# Side-chain substitutions in a nanobody against a DUF5817 domain

A site that mixes exposed hydrophobic side chains with arginines, lysines and glutamates poses a double problem: a binder must cover the nonpolar surface without stranding the neighbouring charges away from water. This was the setting for a nanobody designed against a DUF5817 domain-containing protein from Nitrososphaerota. All structures and binding effects described here were predicted by computation, and none was measured in the laboratory.

The target sequence, possibly a single domain of the protein, was: MGRLYRIVRCSSCGNLQITSARKRFRCVRCGAVQDVSSVKPLYATEDSRRARMVLAELKSRGRISGFRKPAGMKRG

The starting nanobody was: EVQLLESGGGEVQPGGSLRLSCAASGFTVSTSTMSWYRQAPGKQREWVSIILPSGFTDYAESVKGRFTISRDNAKNTLYLQMSSLRAEDTAVYYCARIDVRRTRSGGYPVTQYWGQGTLVTVKP

Residues are numbered sequentially along each chain, not by an antibody scheme. In the starting model, the binder's second complementarity-determining region (CDR2) lay against a target helix, while CDR3 reached across nearby strands and loops. Each design was made from the best design so far and compared with it.

## S105G

Binder S105, in CDR3, formed a backbone hydrogen bond to target R29. Carrying S105G, the binder was predicted to attach about as firmly as before, and the starting design was retained. Glycine kept the bond, which suggested that the serine hydroxyl contributed little.

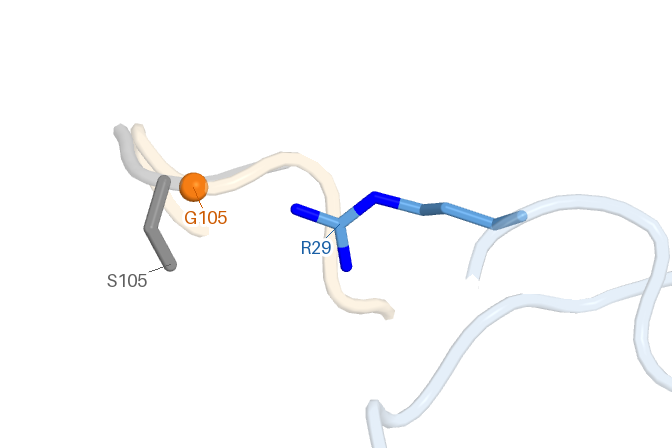
S105G beside target R29, with the old side chain gray, the new one orange and target residues blue. Only one of the repeated predictions is pictured each time, with dashes for its possible hydrogen bonds; the text counts only contacts that most of the models share.

## Y108W/Q112F

In CDR3, Y108 rested on target L16 and K59 and made backbone hydrogen bonds to R9 and G14, while Q112 only grazed target L42. The Y108W/Q112F variant had stronger computed binding than the starting design, and both substitutions were carried forward.

W108 lay against target L16, K59 and R63, although the backbone bonds were not seen in this model. F112 covered target K40 and L42, and binder W114 also met K40. Larger aromatic surfaces probably suited the leucines and the aliphatic stems of the basic residues, but neither substitution could be credited alone.

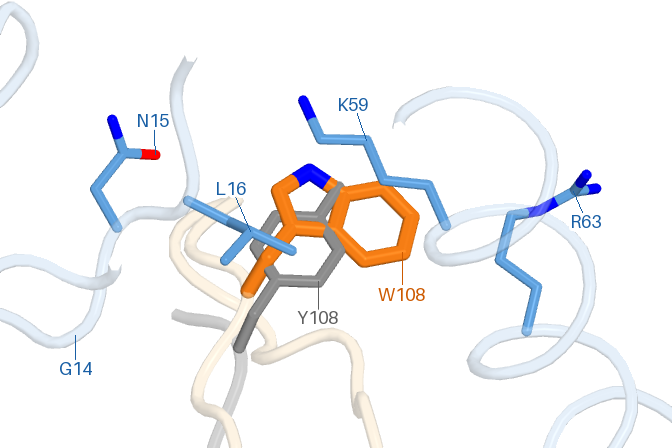
Y108W among target G14, N15, L16, K59 and R63.

## F56R/V100I

F56, in CDR2, nestled among target Y43, R50, M53 and V54, and V100, in CDR3, touched target L16 and L58. When F56R/V100I was tried, modelled binding dropped sharply, and the pair was discarded.

I100 kept the valine's partners, and binder L52 gained target L58. R56 formed a salt bridge with target E57 but gave up the ring's contacts. Lost nonpolar packing was the likelier cause, though the substitutions were not separated.

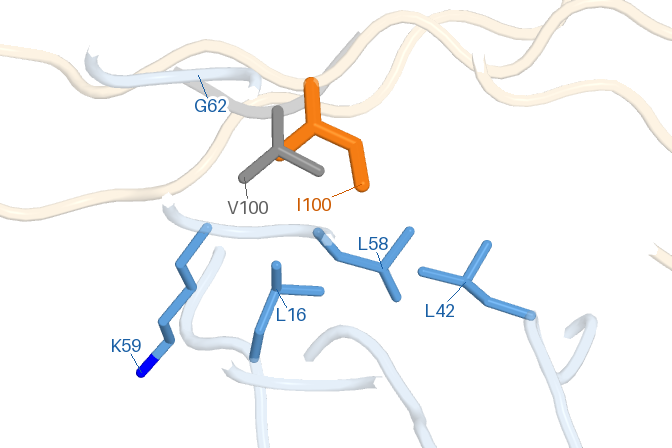
V100I with target L16, L42, L58, K59 and G62.

## P109R

P109, in CDR3, made only glancing contact with target R9 and G14. With P109R, the binder was expected to attach more firmly, and this became the best design so far. The arginine merely brushed R9, while binder W108 gained contact with target N15. Direct contacts did not explain the improvement, although removing proline may have let the loop settle differently.

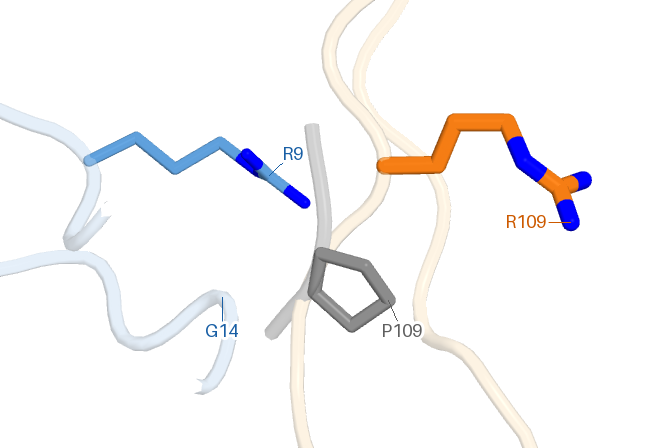
P109R near target R9 and G14.

## D58L

D58, in CDR2, lay against target Y43, hydrogen-bonded to it and formed a salt bridge with target R50. Predicted binding of the D58L variant was far weaker than that of the best design so far, so aspartate stayed. The variant could not be placed reliably on the target. Leucine can make neither polar interaction, which offered a plausible but unconfirmed explanation.

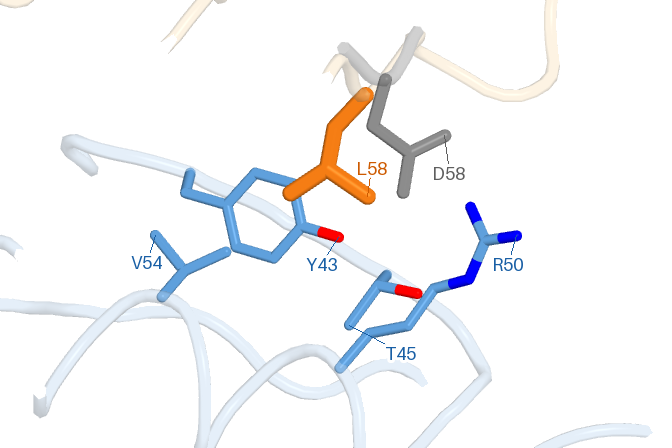
D58L laid onto the earlier design's pose, with target Y43, T45, R50 and V54.

## R102E

R102, in CDR3, shared a backbone hydrogen bond with target G62 but held its positive charge close to target R63. On making R102E, binding rose in the model, and the substitution was kept.

E102 preserved the G62 bond, settled against target R63 and I64, and hydrogen-bonded to the I64 backbone. Binder W108 also picked up contact with R63. Relief of charge repulsion probably allowed a closer fit to this target loop.

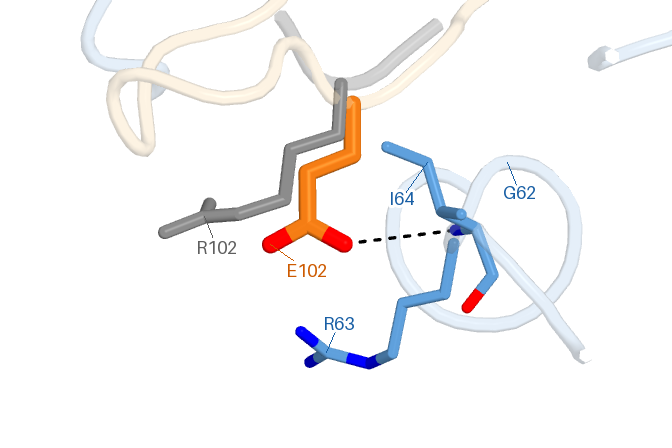
R102E alongside target G62, R63 and I64.

## T33R

T33, in CDR1, rested against target L58. Carrying T33R, the binder was predicted to hold less firmly, and threonine was retained. Arginine still touched L58 and added hydrogen bonds to the backbone of target L58 and S60. However, binder P53, I98 and E102 lost their respective interactions with target R61, L42 and G62, suggesting that the long side chain displaced its neighbours.

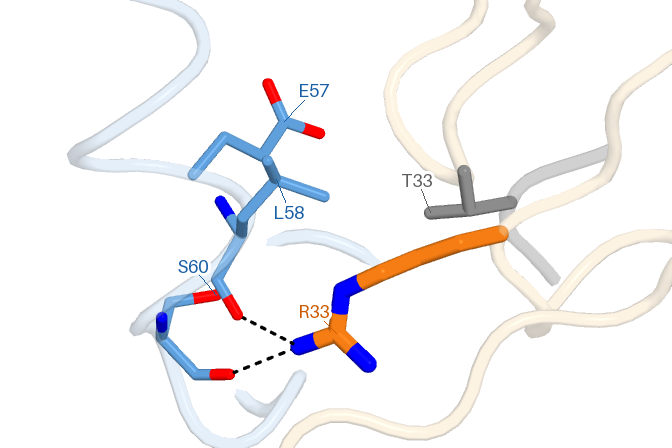
T33R with target E57, L58 and S60.

## F56R/T103D

Binder F56 lay on target Y43, R50, M53 and V54, whereas T103, in CDR3, scarcely reached target I64. The F56R/T103D variant showed weaker computed binding than the best design so far and was set aside.

D103 remained peripheral, and R56 lost the ring's contacts and sat near the like charge of target R50. Binder L52 gained target L58, and the backbone of binder T57 bonded to R50. Both designs containing F56R had fared worse, which pointed to loss of the phenyl ring without isolating it.

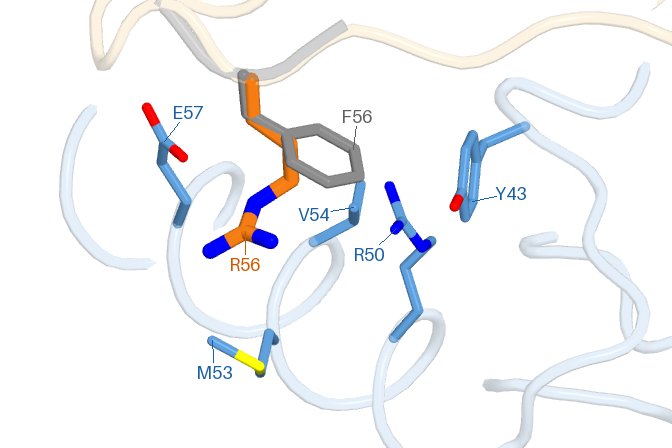
F56R among target Y43, R50, M53, V54 and E57.

## L52P/G107D

L52, in CDR2, contacted target V54 and E57, and G107, in CDR3, skirted target C13, G14 and R29. When L52P/G107D was tried, predicted binding fell steeply, and neither substitution was kept.

D107 formed a salt bridge with target R9, but P52 lost V54, and binder F56 lost target Y43. Proline may have distorted CDR2, although replacing a flexible glycine could also have strained CDR3.

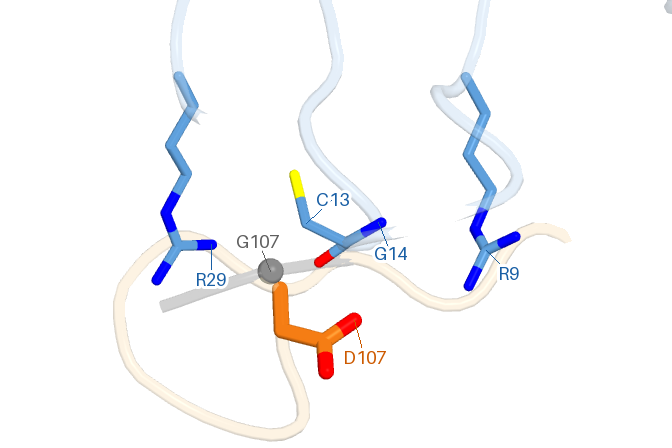
G107D near target R9, C13, G14 and R29.

## D58E

D58E lengthened by one methylene the binder side chain that engaged target Y43 and R50. With this substitution, the binder was expected to attach far less firmly, and it was not adopted.

Glutamate retained the hydrogen bond, the packing and the salt bridge, while binder E61 lost contact with target E46. These contacts hardly explained so large a loss. The longer side chain may have reached the same partners only under strain.

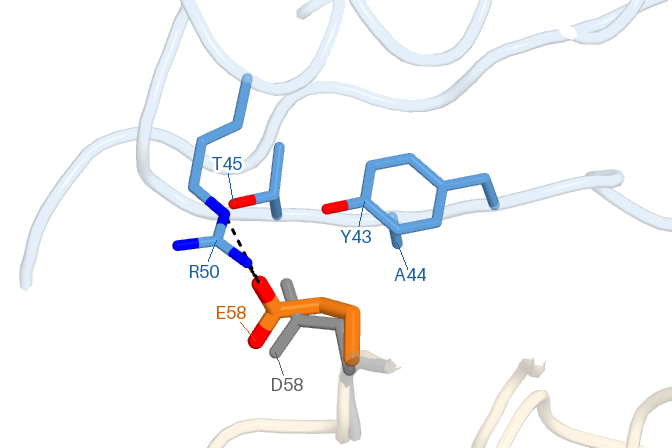
D58E with target Y43, A44, T45 and R50.

## L52Y

Binder L52 lay against V54 and E57 on the target helix. Modelled binding of the L52Y variant was much weaker than that of the best design so far, and leucine remained. No dependable bound arrangement emerged. Taken with the proline-containing design, the result suggested a space suited to leucine's size and shape.

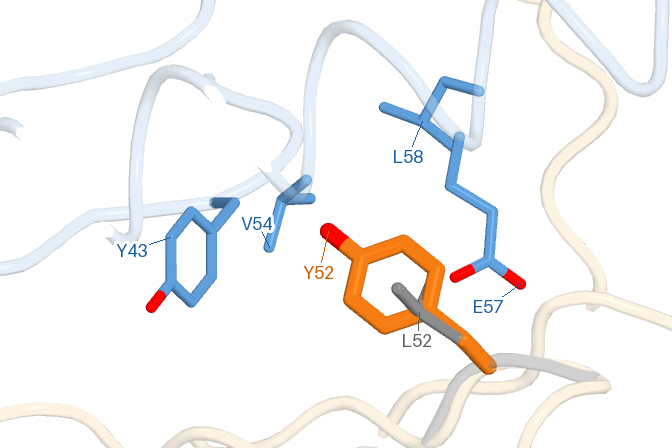
L52Y superimposed on the earlier design's pose, with target Y43, V54, E57 and L58.

## P53E

P53, in CDR2, leaned on target R61. When P53E was introduced, binding held about steady in the model, and proline was retained. Glutamate kept the contact and added a salt bridge to R61. The cost of desolvating the charges, or of losing proline's rigidity, may have cancelled the attraction.

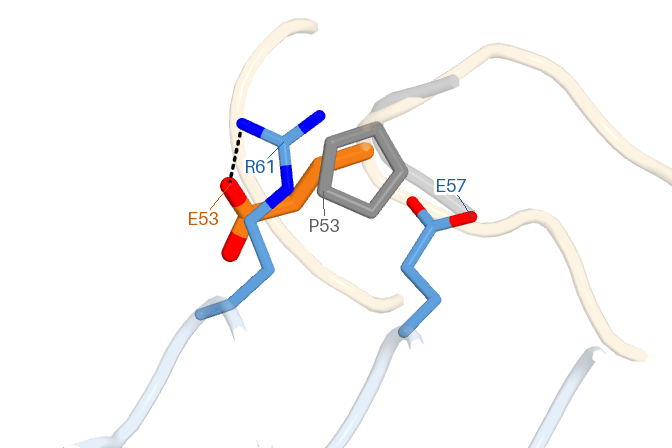
P53E beside target E57 and R61.

## D99H

D99, in CDR3, had no persistent contact with the target. Carrying D99H, the binder was predicted to attach with roughly equal firmness, leaving the best design so far unchanged. Histidine found no lasting partner either, consistent with a position outside the interface.

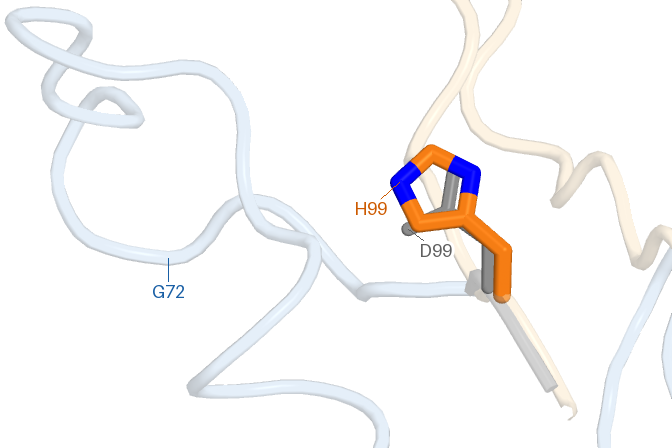
D99H shown with target G72.

## I50L/F112V

Binder I50, in CDR2, touched target Y43, and binder F112 covered target K40 and L42. The I50L/F112V variant had weaker computed binding than the best design so far and was dropped.

L50 still met Y43, but V112 made no sustained contact. Valine was probably too short to replace the ring, although a cost from the altered branching at position 50 could not be excluded.

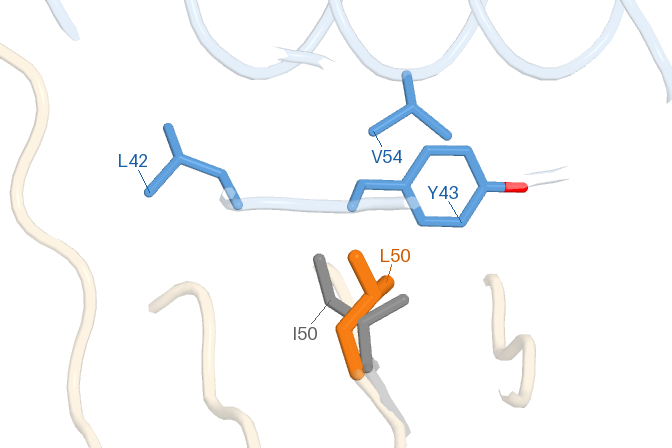
I50L with target L42, Y43 and V54.

## D99S

D99S placed a small, neutral side chain where the binder's aspartate had no regular target partner. Predicted binding stayed about level, and the substitution was not carried forward. Serine likewise made no stable contact, so neither size nor charge appeared to matter much among the residues tried here.

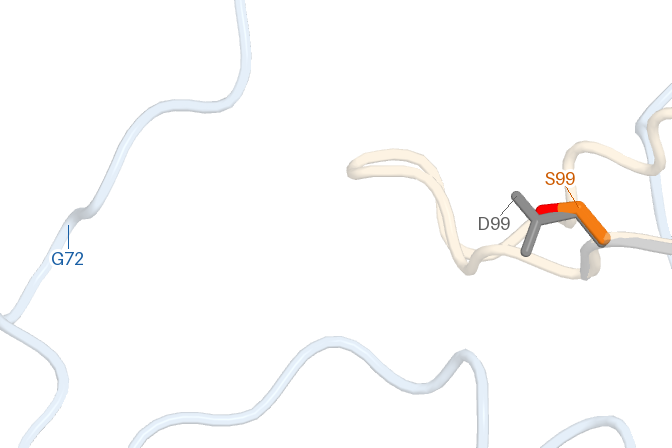
D99S shown with target G72.

## R109F

Binder R109 made only marginal contact with target R9. With R109F, the binder was expected to attach less firmly, so arginine stayed. Phenylalanine had no consistent contact with the target, and the interface again gave no clear explanation. Arginine's advantage over both proline and phenylalanine may have reflected a preference for a flexible, well-solvated residue.

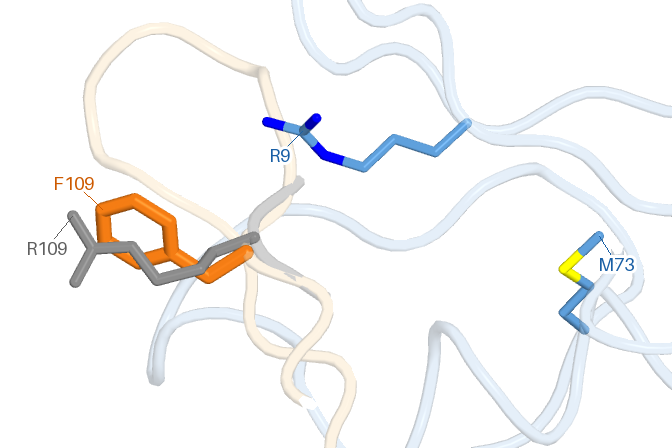
R109F near target R9 and M73.

## R101E

R101, in CDR3, lightly brushed target G62. Computed binding of the R101E variant was on par with that of the best design so far, which was retained. E101 touched G62 just as lightly, and binder F112 lost target L42. Unlike position 102, this position had shown no close like-charge contact, which may explain why reversing its charge brought no gain.

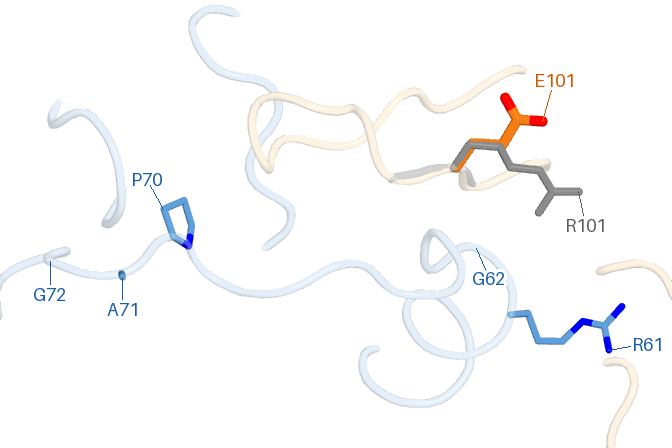
R101E with target R61, G62, P70, A71 and G72.

## D58S

D58S replaced the binder carboxylate that bridged target Y43 and R50 with a hydroxyl. Binding dropped in the model, and aspartate was kept.

Serine preserved the hydrogen bond and contact with Y43 but lost the salt bridge, while binder F56 and E61 lost target Y43 and E46, respectively. The penalty was smaller than with leucine or glutamate, suggesting that the position needed a short polar side chain first and a negative charge second.

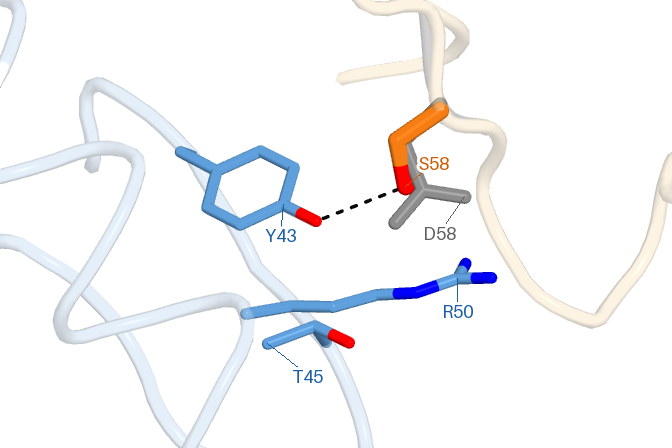
D58S beside target Y43, T45 and R50.

## R102E/Y108W/P109R/Q112F

The best design overall combined R102E, Y108W, P109R and Q112F. Its predicted binding was far stronger than that of the starting nanobody, and its interface was modelled with confidence. In that model, binder W108 made the backbone hydrogen bonds to target R9 and G14 originally seen with tyrosine.

Its sequence was: EVQLLESGGGEVQPGGSLRLSCAASGFTVSTSTMSWYRQAPGKQREWVSIILPSGFTDYAESVKGRFTISRDNAKNTLYLQMSSLRAEDTAVYYCARIDVRETRSGGWRVTFYWGQGTLVTVKP

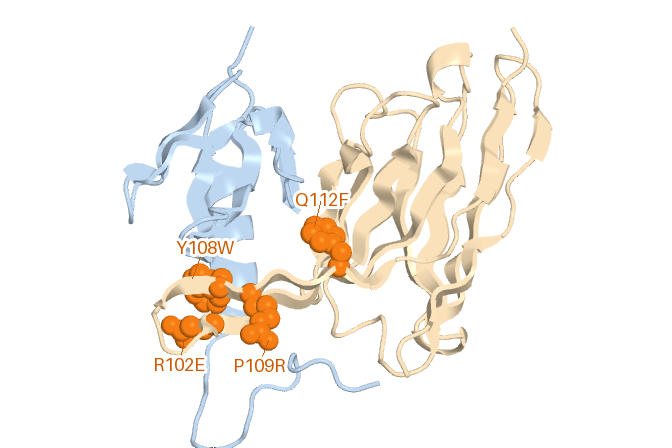
The whole final complex, with the target pale blue, the binder pale orange and side chains that differ from the start as orange spheres.

Against the target helix and the adjoining Y43, the predictions favored the binder's original CDR2 residues: a medium-sized aliphatic L52 on target V54 and E57, an aromatic F56 among target Y43, R50, M53 and V54, and a short, acidic D58 between target Y43 and R50. Nearby, the compact binder T33 suited target L58 better than arginine did. Binder Y37, W47 and S54 also made contacts but were never varied.

The predicted gains came from CDR3. The models favored glutamate at binder position 102 beside target R63 and I64, and the paired aromatics W108 and F112 over target L16 and K59 and over K40 and L42, respectively. Arginine was preferred at binder position 109 for reasons the contacts left open, while positions 53, 99, 101 and 105 tolerated the substitutions tried without benefit.

The predictions argued against resizing or neutralizing binder D58, replacing L52 with proline or a bulky ring, introducing arginine at 33 or 56, placing phenylalanine at 109, and shrinking F112, although the evidence on L52P, F56R and F112V came only from paired substitutions. An added salt bridge or hydrogen bond was no guarantee of improvement. The models favored a binder that preserved the close fit of CDR2, covered the target's nonpolar surface and kept positive charge away from target R63.